A tyrosine in a loop beside a run of acidic helix residues was the landmark of this site, which also included a patch of leucine, isoleucine and methionine side chains. The target was the lysozyme inhibitor LprI-like N-terminal domain-containing protein from Pseudovibrio axinellae, and the binder was a 71-residue minibinder. All structures and effects here came from a prediction model, so real binding may differ.

Target sequence: MKSFQKLFFCFSLILIHSAISATAQTPTKQEIEVIAKCVENRGGGYPAMACYGEVTEECIGEAYQNSKMVYCAVQEYMIWDQRLNAAYQKIMKVAKPQVKTSLKSAQKSWIKFRDETCSANAMVFEGGTLASLIMADCLSEQTAVRSLQLEQFITEADLFD

Starting binder: MEKEYKRLMKIVSGNEEAKKLLEKFAKSDKKDPDIPLEVLSALRKSPDANSAAIAAMIRFAKKAYYEALAE

Structure prediction before any mutation:
Amino acid sequence: MKSFQKLFFCFSLILIHSAISATAQTPTKQEIEVIAKCVENRGGGYPAMACYGEVTEECIGEAYQNSKMVYCAVQEYMIWDQRLNAAYQKIMKVAKPQVKTSLKSAQKSWIKFRDETCSANAMVFEGGTLASLIMADCLSEQTAVRSLQLEQFITEADLFD
Amino acid sequence: MEKEYKRLMKIVSGNEEAKKLLEKFAKSDKKDPDIPLEVLSALRKSPDANSAAIAAMIRFAKKAYYEALAE
Repeated sequence: MKSFQKLFFCFSLILIHSAISATAQTPTKQEIEVIAKCVENRGGGYPAMACYGEVTEECIGEAYQNSKMVYCAVQEYMIWDQRLNAAYQKIMKVAKPQVKTSLKSAQKSWIKFRDETCSANAMVFEGGTLASLIMADCLSEQTAVRSLQLEQFITEADLFD
Repeated sequence: MEKEYKRLMKIVSGNEEAKKLLEKFAKSDKKDPDIPLEVLSALRKSPDANSAAIAAMIRFAKKAYYEALAE
């Protein structure tokens, strides 16, 4: 419980320092629709995992500034986070108690896995501005994959009864 | 992937080894998973290694992998 909140606080503190210097980030309606259309056109599931990076690439365009590239990766991460949370809440509304309990535990483990995996990936590049960009892109990718897994989970099984 | 390929080719245009490897990867029917690693190795040899080039190559390789899983 406390270590879990500390991990969120560490990530939030980094974002808070950035937000003190700039406007708080939120994904645009157009960016949300880019991901939604990509996922729909690919039929969800494994084919839709290739939708990762669509918003990041469009947002970056021709920019070379690391701060812009990190900003764009965070825009996409927030879209996948919204999708993940929506899928999770949908499951929690209808699932049997033992499914809810197991998925809640799995989600806690996944958050720890994501944060540790992305930290390790960023460390390969030994800090600096590249490490921040790799971290943000890793968070976006991992959250995309997980959200699509949860969306598929909704469709595969009799989650009620 | 055409848009991502064009941007990446522009970013790596100053590194002939990386450029040739990336062209080989894009033209092949079979996406050899070792080629992205070779491109990254070529990019990191340059004293002017660019964060944008490295990050874009990693994202492109991941997207290519997910495309291959779909088909």

The binder's helix 4 lay across the site, with K62, K63 and Y66 gathered around that tyrosine, the target's Y52. Helix 1 faced the target's E54, E57, E58 and E62. Each mutant was built on the running best and compared with it.

The first mutant, A52->G with K63->S in helix 4, was predicted to be strongly deleterious. The binder's K63 had hydrogen bonded to the backbone of the target's A50 and Y52 and paired with its E54, whereas the short serine only grazed the loop. Glycine also gave up most of the alanine's contact with the target's M69, so either edit could have hurt.

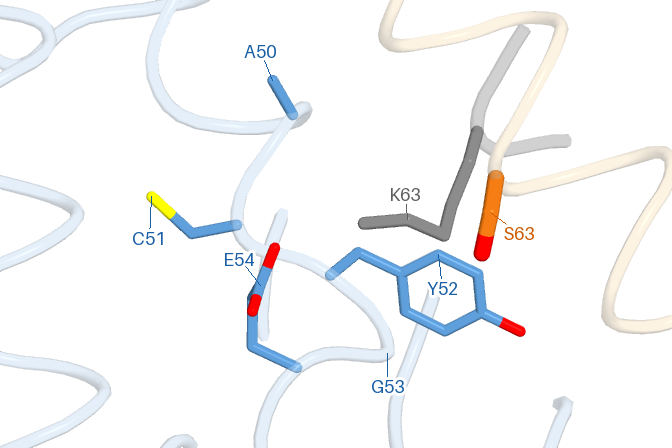
K63->S near the target's A50, Y52 and E54, with the old side chain gray, the new one orange and target residues blue. Throughout, dashed lines are the polar contacts of just the one model drawn; the text follows the consensus of the predictions, so the two can differ.

With R7->L in helix 1 and K62->Q in helix 4, predicted affinity decreased sharply. The arginine had formed a salt bridge with the target's E57, and the lysine one with its E141. The mutant could not be placed reliably, so its contacts were unknown, but removing two positive charges opposite an acidic surface was a plausible cause.

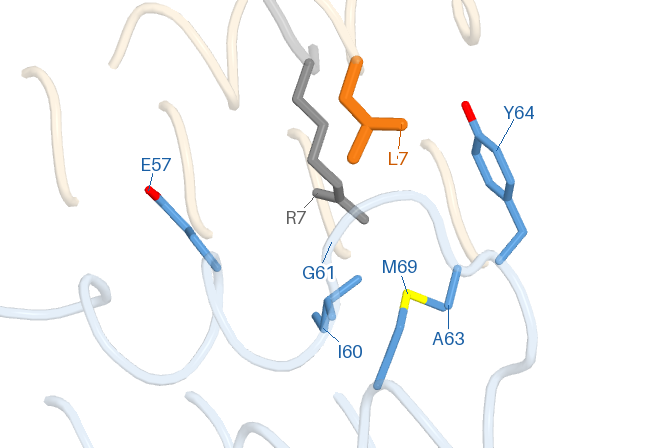
R7->L near the target's E57, G61 and Y64.

The helix 4 pair K63->D and Y66->L ranked far worse, and its position on the target was also uncertain. The binder's Y66 had nestled among the target's M49, A50, Y52 and V145 while hydrogen bonding to E141, which leucine cannot do. Aspartate would also bring a negative charge toward the target's E54.

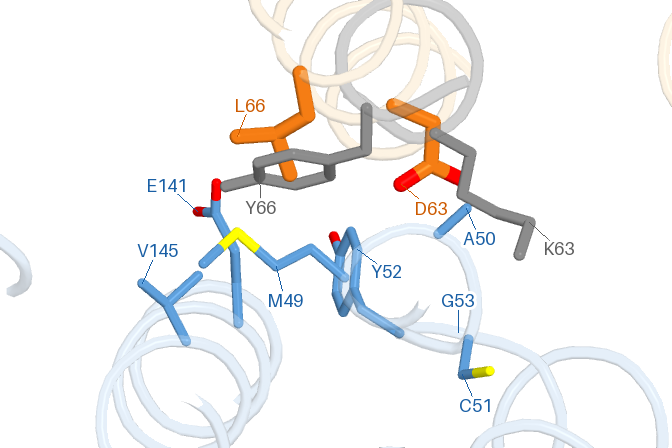
Y66->L and K63->D, laid onto the earlier design's pose, near the target's M49, Y52 and E141.

Combining E4->F in helix 1 with R59->Y in helix 4 was predicted to impair binding severely. The binder's R59 had bridged the target's E57 and D137. Tyrosine hydrogen bonded to the backbone of the target's G53 instead, and the binder's R7 lost its own salt bridge. Phenylalanine removed a like charge near the target's E54, but any benefit was apparently outweighed.

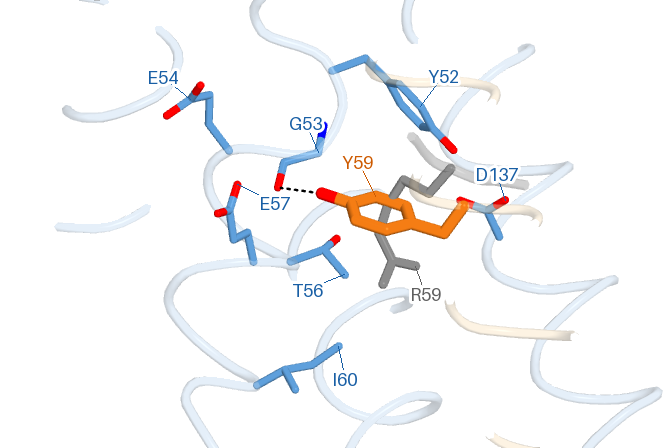
R59->Y near the target's Y52, G53, E57 and D137.

The mutant carrying S51->G and R59->K, both in helix 4, ranked worse. Lysine kept the salt bridge to the target's E57 but not the one to D137. Glycine hardly reached the target's L130, and neighboring hydrophobic contacts with its M69 and F125 disappeared, suggesting a loosening at that end of the helix.

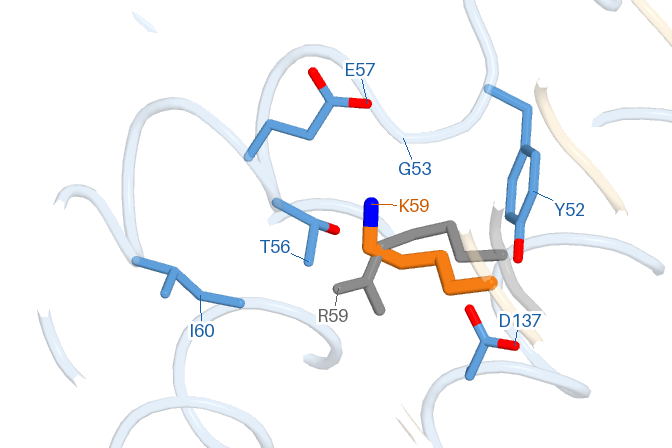
R59->K near the target's T56, E57 and D137.

E4->D together with R59->Q was predicted to be neutral, and the starting design remained the running best. Glutamine rested against the target's D137 without either of the arginine's salt bridges. Meanwhile, the backbone at binder positions 1, 3 and 4 gained hydrogen bonds to the target's E57, which may have compensated.

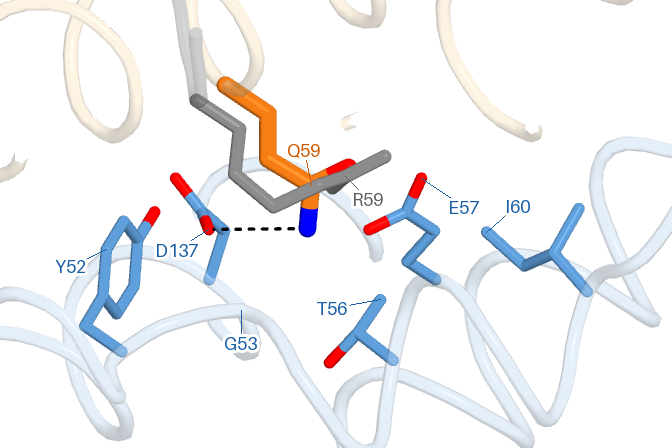
R59->Q near the target's E57 and D137.

Predicted affinity decreased for K3->H in helix 1 with K62->Q. Histidine lost the salt bridge to the target's E58. Glutamine hydrogen bonded to the target's Y52 but no longer paired with E141, and the binder's Y66 slipped away from the target's A50 and V145. A neutral hydrogen bond seemed insufficient to replace the lost charge pairs.

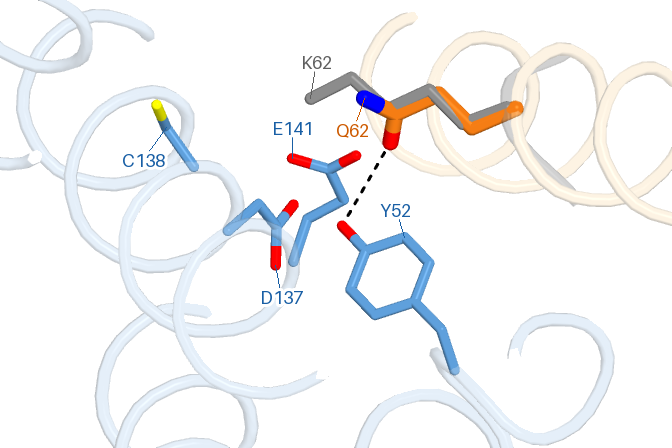
K62->Q near the target's Y52 and E141.

E4->A plus K62->L was predicted to be highly deleterious. No dependable binding geometry emerged, leaving the new contacts unknown. Leucine could not have kept the lysine's salt bridge to the target's E141, though the alanine's share in the loss was not isolated.

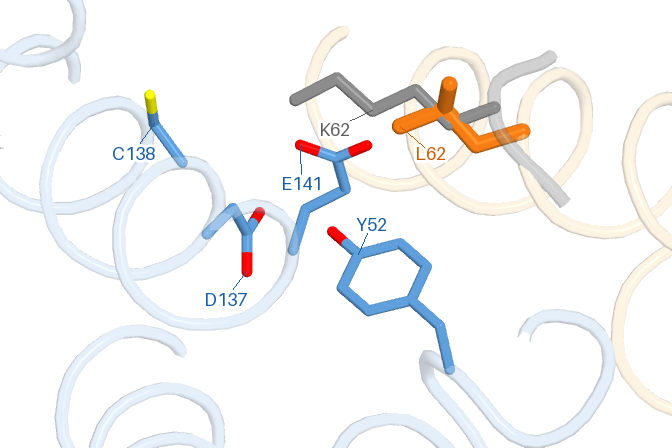
K62->L near the target's Y52, D137 and E141.

The helix 4 edits S51->D and A55->F were predicted to improve binding, and both were carried into a new running best. The serine had touched only the target's L130, while aspartate added hydrogen bonds to its N66 and T129. The alanine had reached only the target's L133, while phenylalanine also met I60, M69 and D137. Polar anchoring and fuller hydrophobic packing could both have contributed.

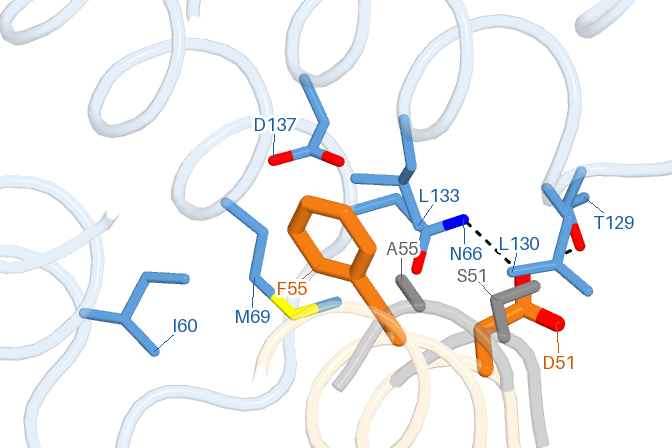
S51->D and A55->F among the target's I60, N66, M69, T129 and L133.

R7->W with F55->Y ranked worse than this running best. Tryptophan lay against the target's I60 and Y64 and made hydrogen bonds, but surrendered the salt bridge to E57. Tyrosine lost the phenylalanine's contact with the target's I60, perhaps because its hydroxyl fitted poorly in a largely nonpolar pocket.

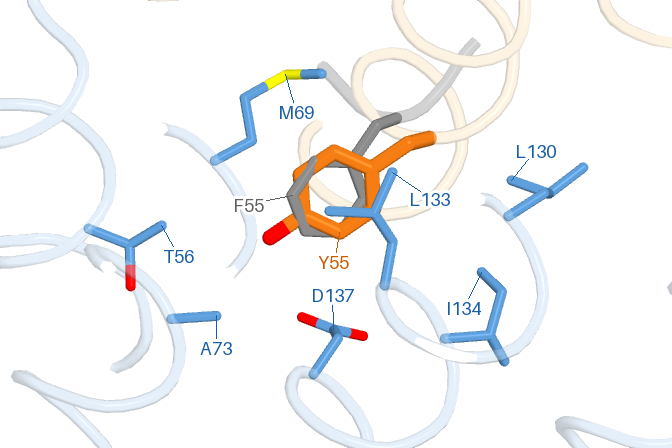
F55->Y near the target's M69, L133 and D137.

Placing aromatics in helix 4 through A52->W and I54->Y was predicted to impair binding. Both made extra contacts, tryptophan with the backbone of the target's A63 and tyrosine with its F125. However, the binder's D51 and F55 drew away from the target's N66 and I60, respectively, as if the added bulk had unseated the helix.

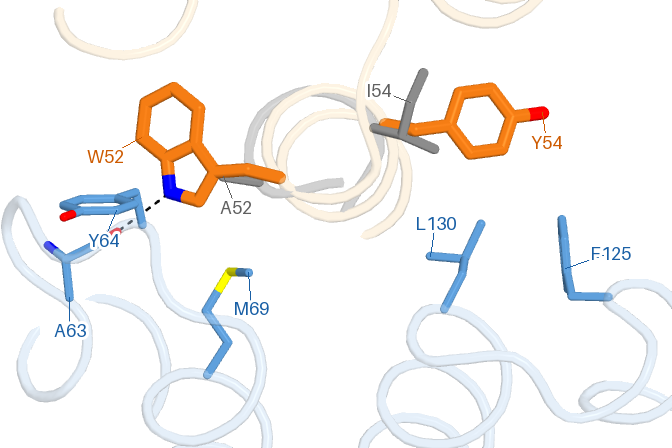
A52->W and I54->Y near the target's Y64, M69, F125 and L130.

For M1->L at the N-terminus with D51->P, predicted affinity decreased. Binder position 1 made no lasting contact in either form. Proline lost the aspartate's hydrogen bonds to the target's N66 and T129 and only brushed L130 and L133, making it the likelier cause.

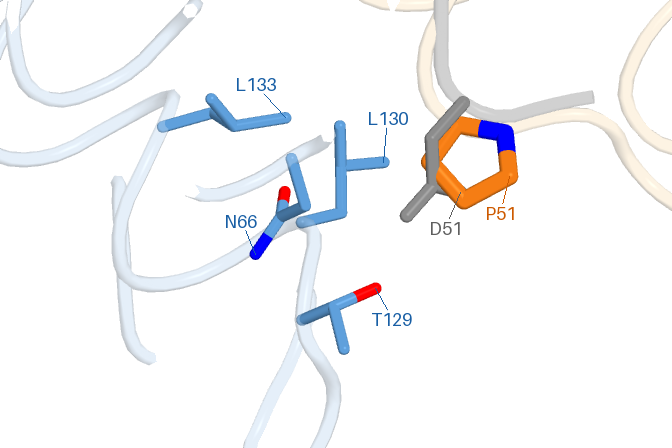
D51->P near the target's N66, T129 and L130.

The mutant with F55->D and I58->L in helix 4 was predicted to be deleterious. Aspartate retained only the target's L133 from the phenylalanine's contacts, and put a charge into mostly hydrophobic surroundings near the target's D137. Leucine also made weaker contact with the target's I134 than isoleucine had.

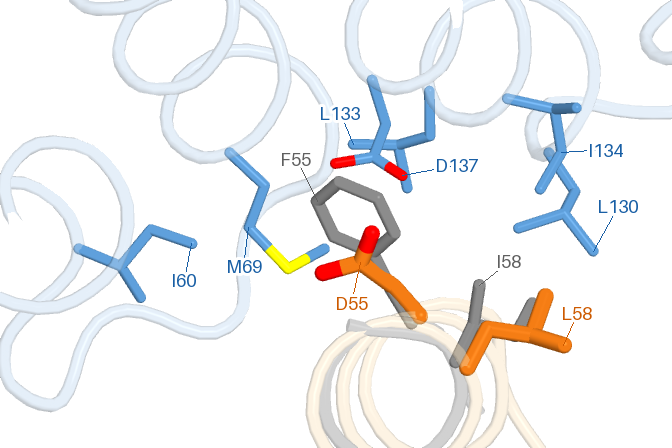
F55->D and I58->L near the target's M69, L133, I134 and D137.

K10->L in helix 1 alongside R59->K ranked worse. The binder's K10 had by then only skimmed the target's E62, and the new lysine at 59 kept the arginine's contacts with the target's T56 and E57. These contacts explained little, although the binder's Y66 and E67 both lost touch with the target's A50.

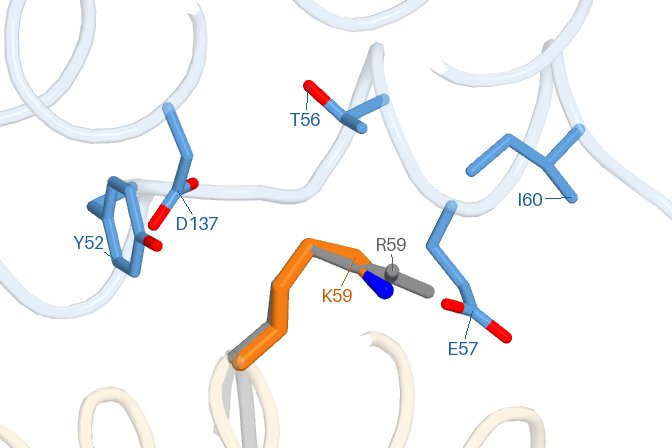
R59->K near the target's T56 and E57.

Predicted affinity decreased steeply with F55->L and K62->L. Leucine at 55 no longer reached the target's I60 or M69. Leucine at 62 still lay against the target's Y52 and E141, but the lysine's salt bridges to D137 and E141 were gone. Hydrophobic contact alone appeared to be a poor substitute beside those acids.

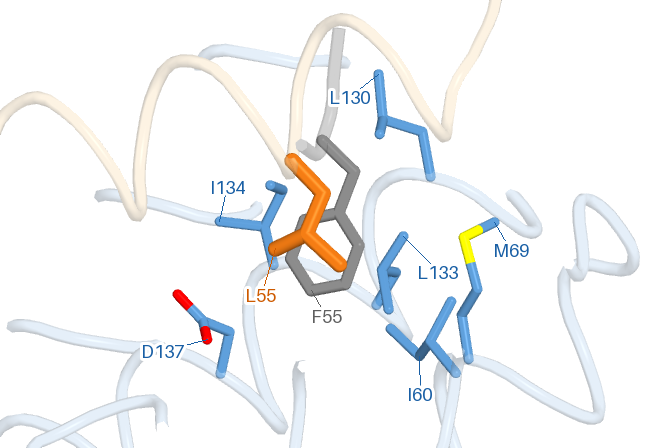
F55->L near the target's I60, M69 and L133.

F55->W paired with E67->F, near the end of helix 4, was predicted to impair binding. Tryptophan kept the phenylalanine's contacts, reached the target's A73 and hydrogen bonded to the backbone of its L133. At binder position 67, the salt bridge to the target's R42 vanished, and the binder's K63 and Y66 lost their hold on the target's A50. Tryptophan itself may therefore have been tolerable.

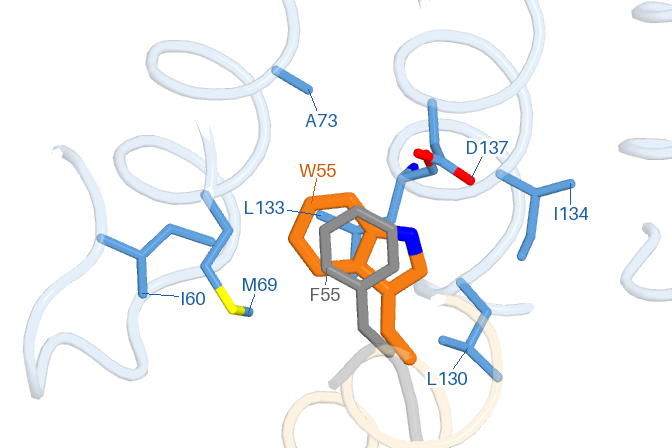
F55->W near the target's I60, M69, A73 and L133.

The helix 1 edits E4->R and I11->L were predicted to be beneficial, and both joined the running best. The glutamate had sat near like charges on the target's E54 and E57, whereas arginine formed a salt bridge with E54. Leucine reached the target's Y64, which isoleucine had stopped contacting, and the binder's R7 gained a salt bridge to the target's E62. Better charge matching was an appealing explanation, but the edits were not separated.

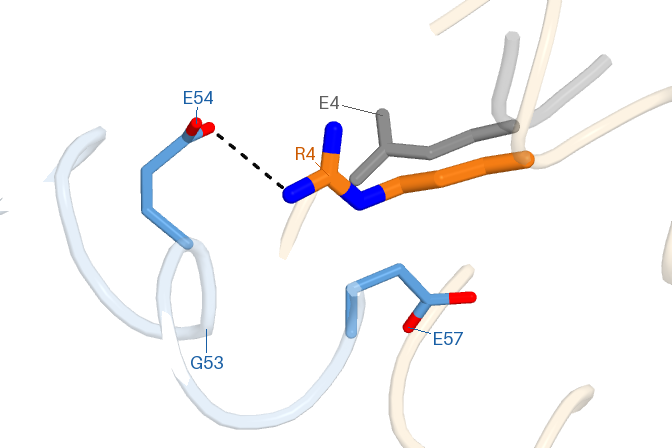
E4->R near the target's E54 and E57.

L37->I in helix 3 with R59->Q ranked worse and was not kept. Binder position 37 stayed clear of the target. Glutamine traded the salt bridge to the target's E57 for hydrogen bonds to its Y52 and D137, while the binder's F55 lost contact with the target's M69. Since the same glutamine had appeared in a neutral mutant, its effect may have depended on context, or the helix 3 edit mattered indirectly.

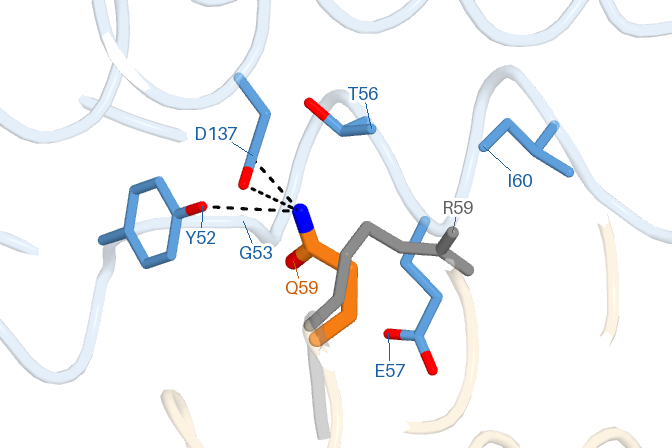
R59->Q near the target's Y52, E57 and D137.

The best design overall carried E4->R, I11->L, S51->D and A55->F. It ranked far better than the start, with a confidently predicted interface.

Final binder: MEKRYKRLMKLVSGNEEAKKLLEKFAKSDKKDPDIPLEVLSALRKSPDANDAAIFAMIRFAKKAYYEALAE

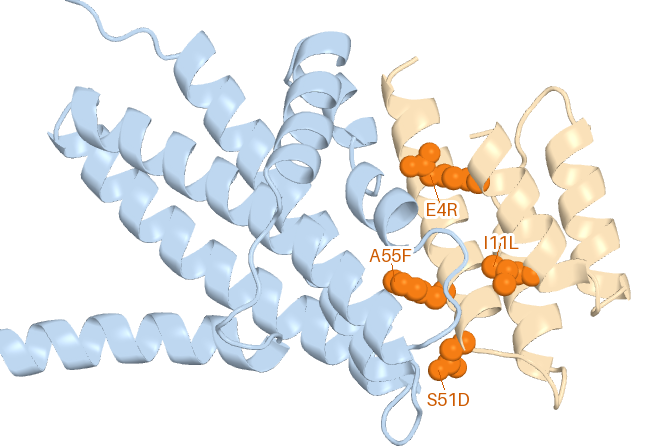
The final complex, with the target pale blue, the binder pale orange and the side chains that differ from the start as orange spheres.

Because the edits came in pairs, preferences at single positions remained inferences. Overall, the predictions favored positive charge opposite the target's acids: binder R4 and K63 at E54, R7 and R59 at E57, and K62 at D137 and E141. Every mutant that replaced K62 or K63 ranked worse, while position 59 was less clear-cut. Binder Y66 supplied a ring and a hydrogen bond beside the target's Y52 and E141, and binder E67 matched the target's R42.

At the hydrophobic patch, the predictions favored phenylalanine at binder position 55, against the target's I60, M69 and L133, and aspartate at 51, accepting hydrogen bonds from the target's N66 and T129. Modest nonpolar side chains at binder positions 11, 52, 54 and 58 completed the fit. The predictions argued against glycine or proline at the start of helix 4, large aromatics at 52 and 54 together, a smaller or charged residue at 55, and giving up salt bridges for hydrophobic contact alone.